# Recognition of a RidA family protein by a minibinder

The binder covered a surface of an Enterobacteriaceae RidA family protein made up of an exposed strand edge, the helix beside it and loops near the amino terminus.

Target sequence: MTAEGEPVYGTVTEQTLNIMHAVTKTLNRAGASLNDVVRVQVWLSDMKYFAEFNRAYGSFFHEVYPSRTVTSSTLAFGMDVEIEIQATNPGNK

Starting minibinder, 88 residues: STRLERIERILDRALDALVAEAEAQGDLSFRVPPEIEPSVGAEEIDGDPAVGRRVLEAGLRYLESMLLNVSPAEIERIRARALAEFAQ

The binder's strand paired with the backbone of target Ile83, Ile85 and Ala87. Its first helix lay against target Lys25, Arg29 and Ala30, while the loop after its strand reached target Tyr9. All structures and outcomes described here were computed, and none was tested experimentally.

## 1. Proline 34 to asparagine

Computed against the starting design, this mutation was negative for binding. In the binder's loop, Pro34 had nestled among target Tyr9, Gln15, Ile19 and Met79. With asparagine, the binder could not be placed reliably. A flexible, polar residue probably substituted poorly for a rigid ring in this largely nonpolar site.

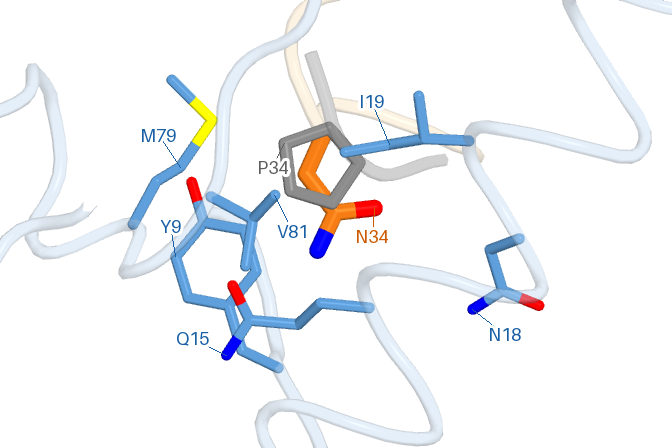
Proline 34 (gray) to asparagine (orange), with target residues including Tyr9, Gln15, Ile19 and Met79 in blue. The close-ups each come from a single predicted structure, whose polar contacts are dashed; the text counts only contacts that most of the models share.

## 2. Alanine 24 to glutamate

The bottom line was no change in predicted binding. Neither residue at this position in the first helix held a target contact, although neighboring binder Glu23 now touched target Asn89. Alanine stayed.

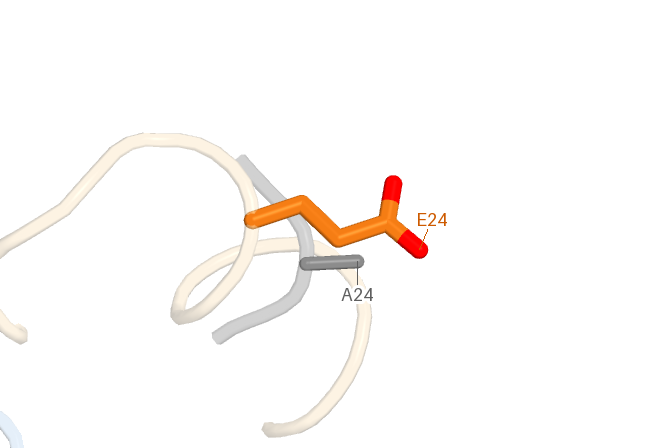
Alanine 24 to glutamate, with no target residue near enough to draw.

## 3. Serine 39 to arginine

For this candidate, expected affinity stayed level. The loop serine had grazed target Met1; arginine formed a backbone hydrogen bond with it and also touched target Thr2 and Val8. Contacts with target Ala3 appeared, while binder Glu35 lost its hydrogen bond to target Asn18. The mutation was set aside.

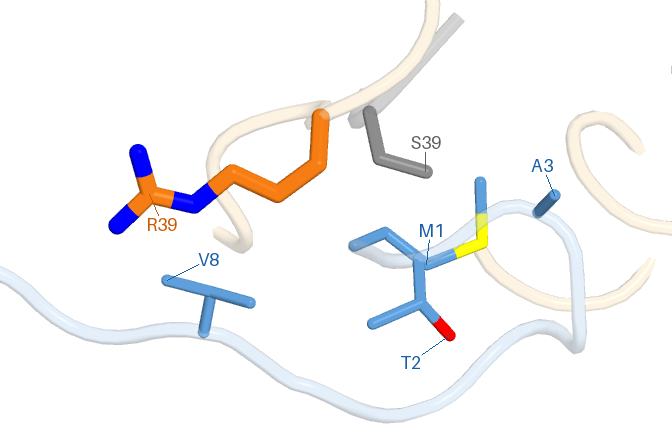
Serine 39 to arginine, beside target Met1, Thr2, Ala3 and Val8.

## 4. Glutamate 23 to leucine

Modelled against the starting design, this mutation was positive for binding. In the first helix, Glu23 had rested on target Ala30. Leucine kept that contact and added packing and a backbone hydrogen bond with target Asn89. A nonpolar side chain plausibly suited the alanine's methyl group better than a carboxylate did. This candidate became the working design.

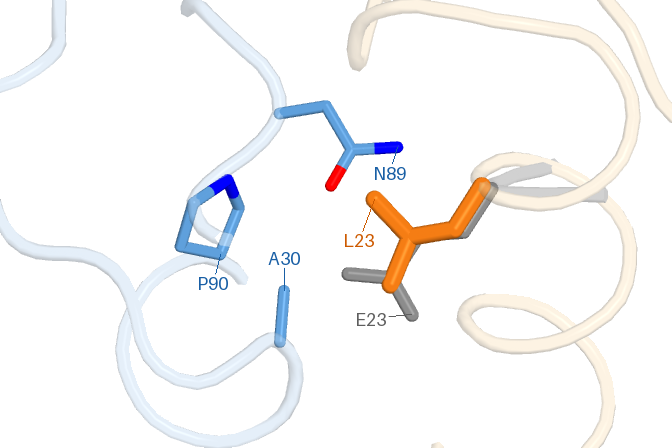
Glutamate 23 to leucine, with target Ala30, Asn89 and Pro90.

## 5. Proline 33 to tryptophan

On balance, predicted binding was unaffected. The loop proline had touched target Met79, and tryptophan reached target Glu82 as well. Binder Leu28 lost contact with target Ala30, possibly offsetting the added surface. Proline was retained.

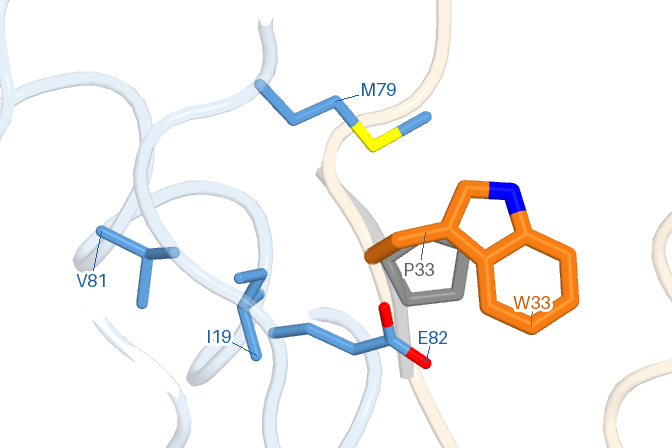
Proline 33 to tryptophan, near target Ile19, Met79, Val81 and Glu82.

## 6. Serine 39 to arginine, with leucine 23

Computed affinity again stayed level with the working design. This time arginine only firmed up the loop's glancing contact with target Met1, and it was not carried forward.

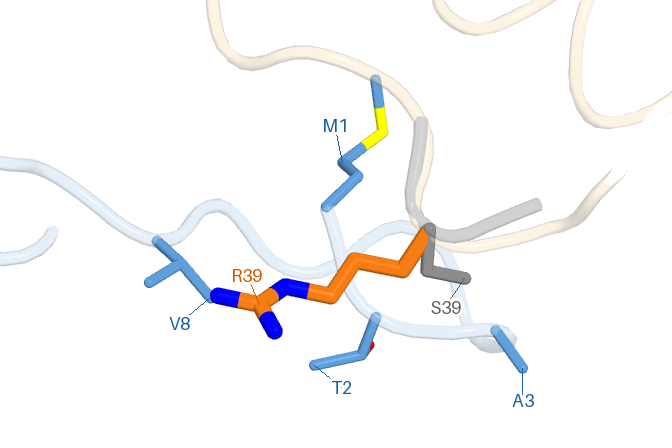
Serine 39 to arginine, with target Met1, Thr2, Ala3 and Val8.

## 7. Aspartate 16 to glutamate

Computed against the working design, this mutation was negative for binding. Asp16, in the binder's first helix, had formed a salt bridge with target Arg29, whereas glutamate made no lasting contact. The charge was the same, so the extra methylene apparently put the carboxylate out of position. Aspartate stayed.

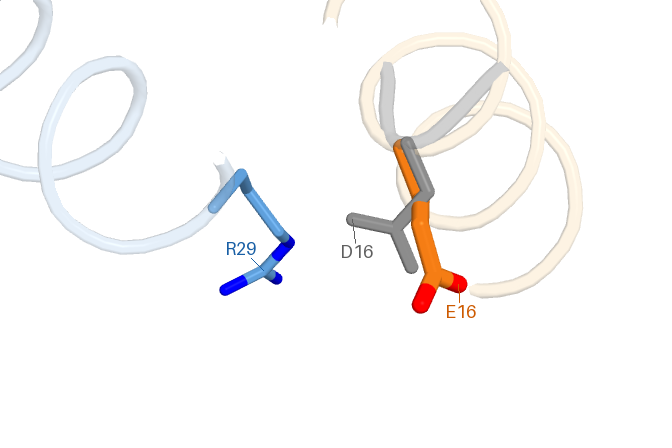
Aspartate 16 to glutamate, opposite target Arg29.

## 8. Arginine 31 to methionine

The net result was unchanged predicted binding. Both strand residues lay against target Trp43, Glu82 and Glu84, suggesting that a long side chain could serve without a charge. Binder Met66 gained contact with target Thr26, and binder Leu28 left target Ala30. Arginine was kept.

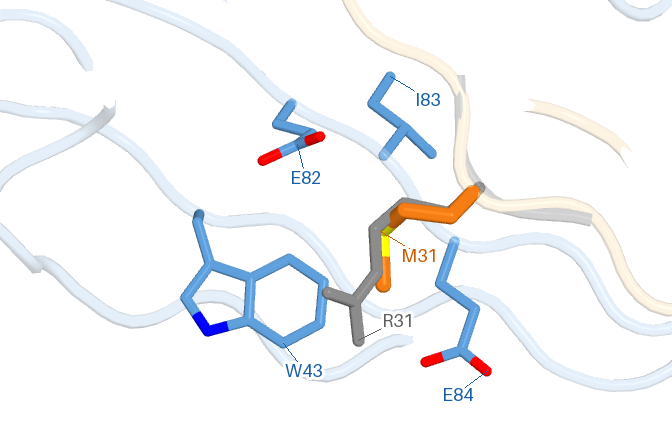
Arginine 31 to methionine, with target Trp43, Glu82 and Glu84.

## 9. Aspartate 16 to tryptophan

For this candidate, expected affinity fell. Tryptophan leaned on target Arg29 but could not replace the salt bridge. Binder Asp12 also lost its contacts with target Lys25 and Arg29, and binder Ile36 left target Pro7. Both rejected substitutions at position 16 pointed to the value of a well-placed negative charge.

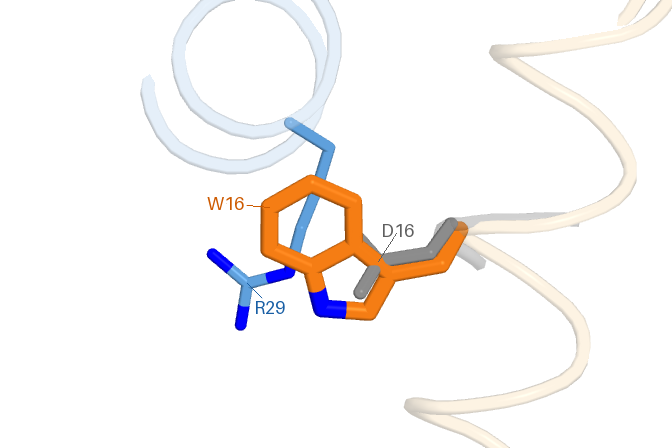
Aspartate 16 to tryptophan, beside target Arg29.

## 10. Isoleucine 36 to proline

Modelled against the working design, this mutation was strongly positive for binding. The loop isoleucine had touched target Met1, Pro7 and Tyr9. Proline gave up Met1, but neighboring binder Glu37 now packed against target Val8 and hydrogen-bonded to it, backbone to backbone. Proline probably held the loop in a shape suited to that pairing, outweighing the approach of Glu37 to the like-charged target Glu14. Pro36 joined Leu23 in the working design.

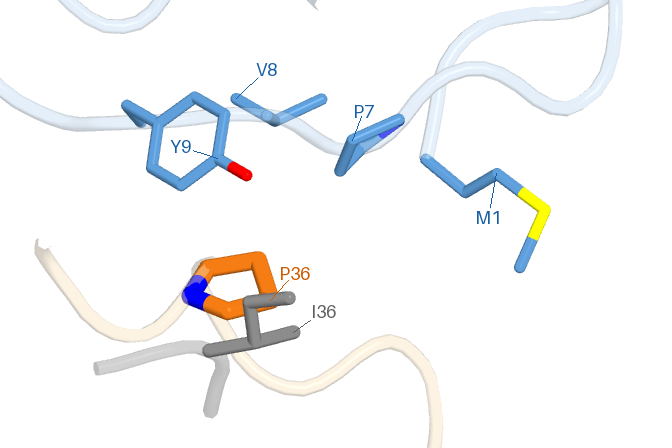
Isoleucine 36 to proline, with target Met1, Pro7, Val8 and Tyr9.

## 11. Phenylalanine 30 to leucine

The bottom line was improved predicted binding. On the binder's strand, Phe30 had contacted target Val23, Thr26, Leu27 and Ile85. Leucine touched only Thr26 but preserved the backbone bond to Ile85, and binder Ser29 gained a hydrogen bond to target Gln86. The smaller residue may have let the strand settle more comfortably, though the contacts did not fully explain the gain. Leu30 was carried forward.

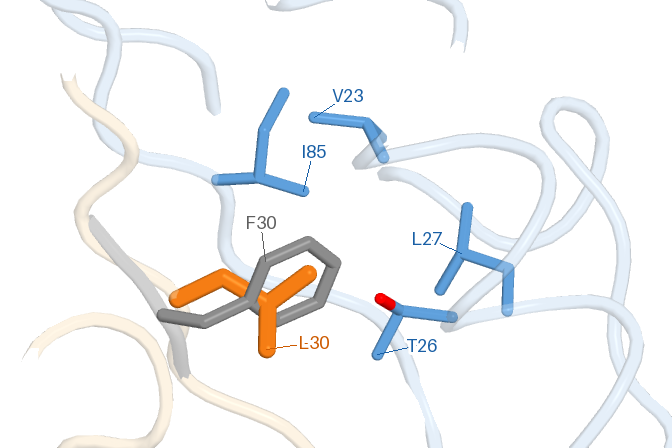
Phenylalanine 30 to leucine, among target Val23, Thr26, Leu27 and Ile85.

## 12. Valine 19 to leucine

For this candidate, modelled affinity held steady. In the first helix, valine had touched target Ala30, and leucine extended to target Thr26 and Arg29. Binder Asp12 gained a salt bridge to Arg29, but binder Leu15 and Ser29 lost contact with target Lys25 and Gln86, respectively. These changes perhaps cancelled, and valine stayed.

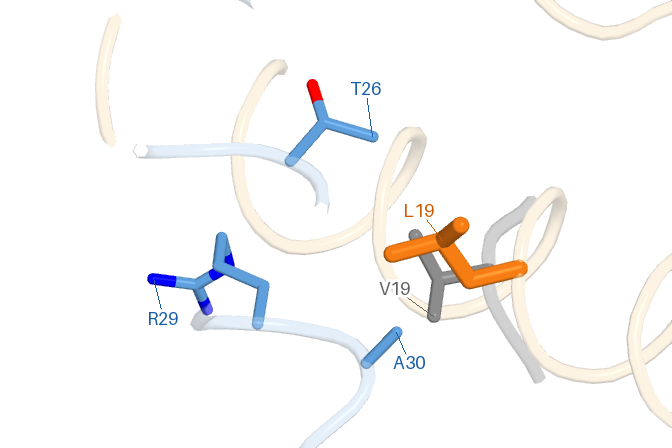
Valine 19 to leucine, facing target Thr26, Arg29 and Ala30.

## 13. Arginine 31 to lysine

Computed against the working design, this mutation was flat for binding. Lysine still lay against target Trp43 and Glu82 but lacked the salt bridge that arginine by now made with the latter. The binder's first helix gained contacts with target Arg29, while binder Leu68 left target Glu84. The bridge seemed dispensable, although arginine was retained.

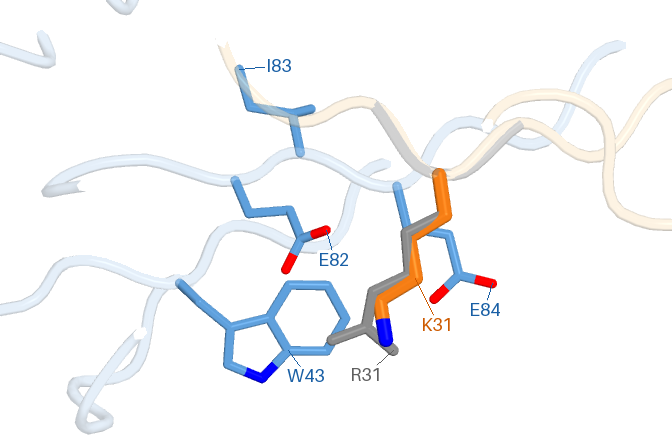
Arginine 31 to lysine, with target Trp43, Glu82 and Glu84.

## 14. Aspartate 12 to glutamate

Overall, predicted binding was unaffected. In the first helix, aspartate had bridged to target Lys25 and touched target Arg29; glutamate only brushed them, while binder Pro33 gained contact with target Glu82. Position 12 thus appeared less exacting than position 16. The working design was unchanged.

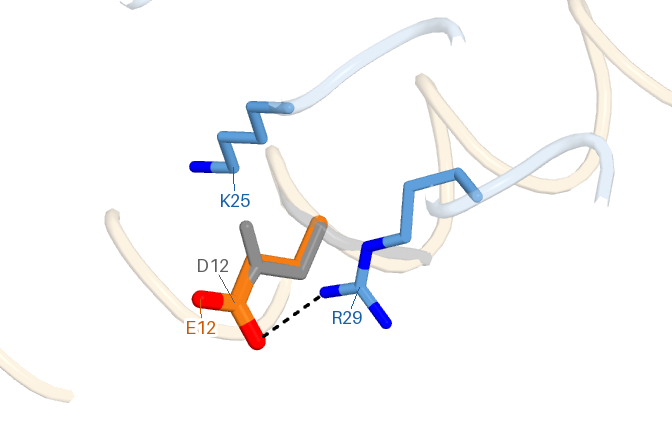
Aspartate 12 to glutamate, near target Lys25 and Arg29.

## 15. Leucine 67 to phenylalanine

For this candidate, expected affinity stayed level. The aromatic ring turned a marginal loop contact with target Thr26 into steady packing, and binder Asp27 and Leu30 gained contacts with target Ala87 and Ile85, respectively. The extra packing brought no evident advantage, and leucine stayed.

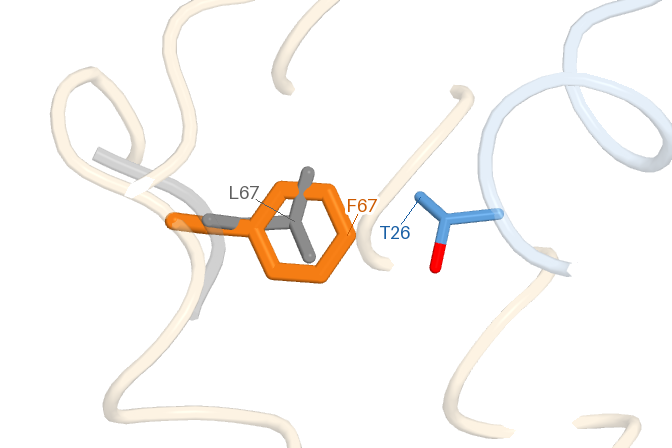
Leucine 67 to phenylalanine, beside target Thr26.

## 16. Valine 32 to isoleucine

Modelled against the working design, this mutation was negative for binding. Both strand residues touched target Ile19 and Val23 and paired with the backbone of target Ile83, and the first helix even gained contacts with target Arg29. The contacts did not explain the loss; crowding by the larger side chain was one possibility. Valine was kept.

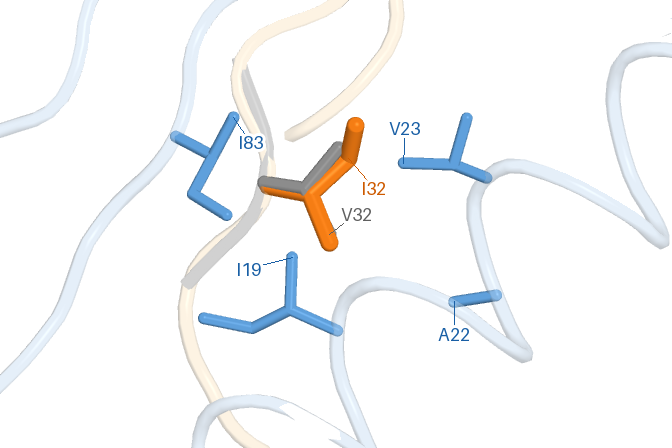
Valine 32 to isoleucine, among target Ile19, Ala22, Val23 and Ile83.

## 17. Proline 33 to arginine

The bottom line was unaltered predicted binding. Arginine kept the loop's contact with target Met79 and added a salt bridge to target Glu82, while binder Leu30 gained packing against target Ile85. Competition from water may have limited the bridge's worth. Proline remained.

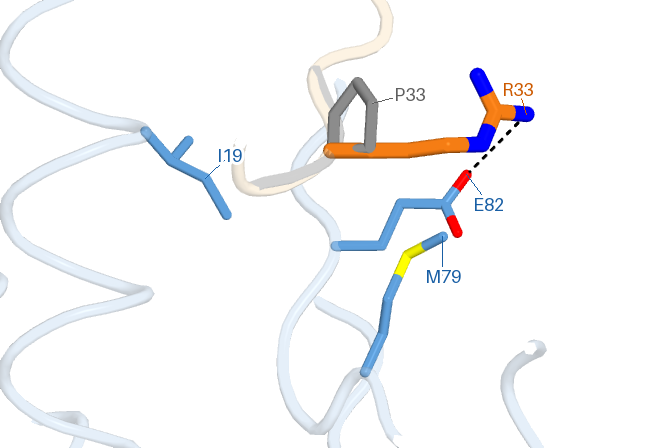
Proline 33 to arginine, with target Ile19, Met79 and Glu82.

## 18. Leucine 15 to asparagine

For this candidate, computed affinity fell. Leucine in the first helix had lain against target Lys25 and Arg29, whereas asparagine reached only Arg29. New contacts from binder Asp12 and Leu30 did not compensate. The hydrocarbon stems of the two basic residues probably favored a nonpolar partner, and leucine stayed.

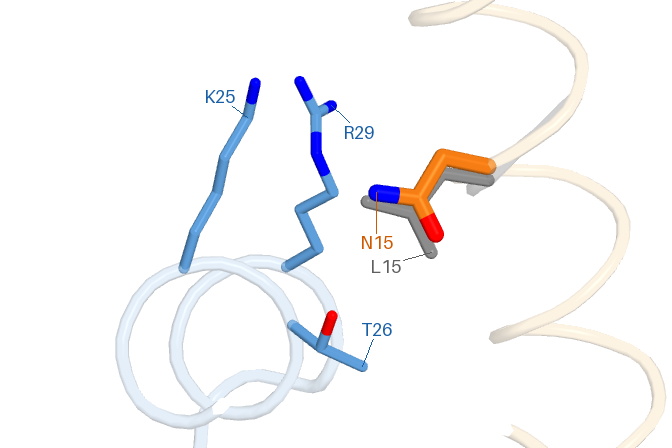
Leucine 15 to asparagine, facing target Lys25, Thr26 and Arg29.

## The final design and the target's preferences

The best design in the series was candidate 11, which combined glutamate 23 to leucine, isoleucine 36 to proline and phenylalanine 30 to leucine. Its predicted binding was far better than that of the start, and its interface was modelled with confidence.

Final sequence: STRLERIERILDRALDALVAEALAQGDLSLRVPPEPEPSVGAEEIDGDPAVGRRVLEAGLRYLESMLLNVSPAEIERIRARALAEFAQ

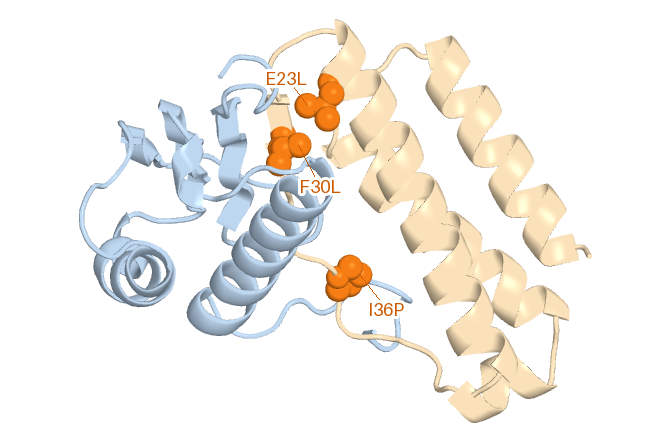
The final complex, with the target pale blue, the binder pale orange and side chains that differ from the start as orange spheres.

The predictions favored a binder strand paired with the target's strand edge, carrying leucine rather than phenylalanine at 30 and valine rather than isoleucine at 32. In the following loop they favored prolines at 34 and 36, both against target Tyr9, with the backbone of binder residue 37 bonded to target Val8. Along the first helix they favored leucines at 15 and 23 for packing, and the short acid aspartate at 16 opposite target Arg29.

Binder positions 12, 19, 24, 31, 33, 39 and 67 tolerated the substitutions tried, and added contacts there brought no predicted gain. The changes to avoid were asparagine at the nonpolar positions 15 and 34, extra bulk at 32, and replacements at 16 that broke its salt bridge.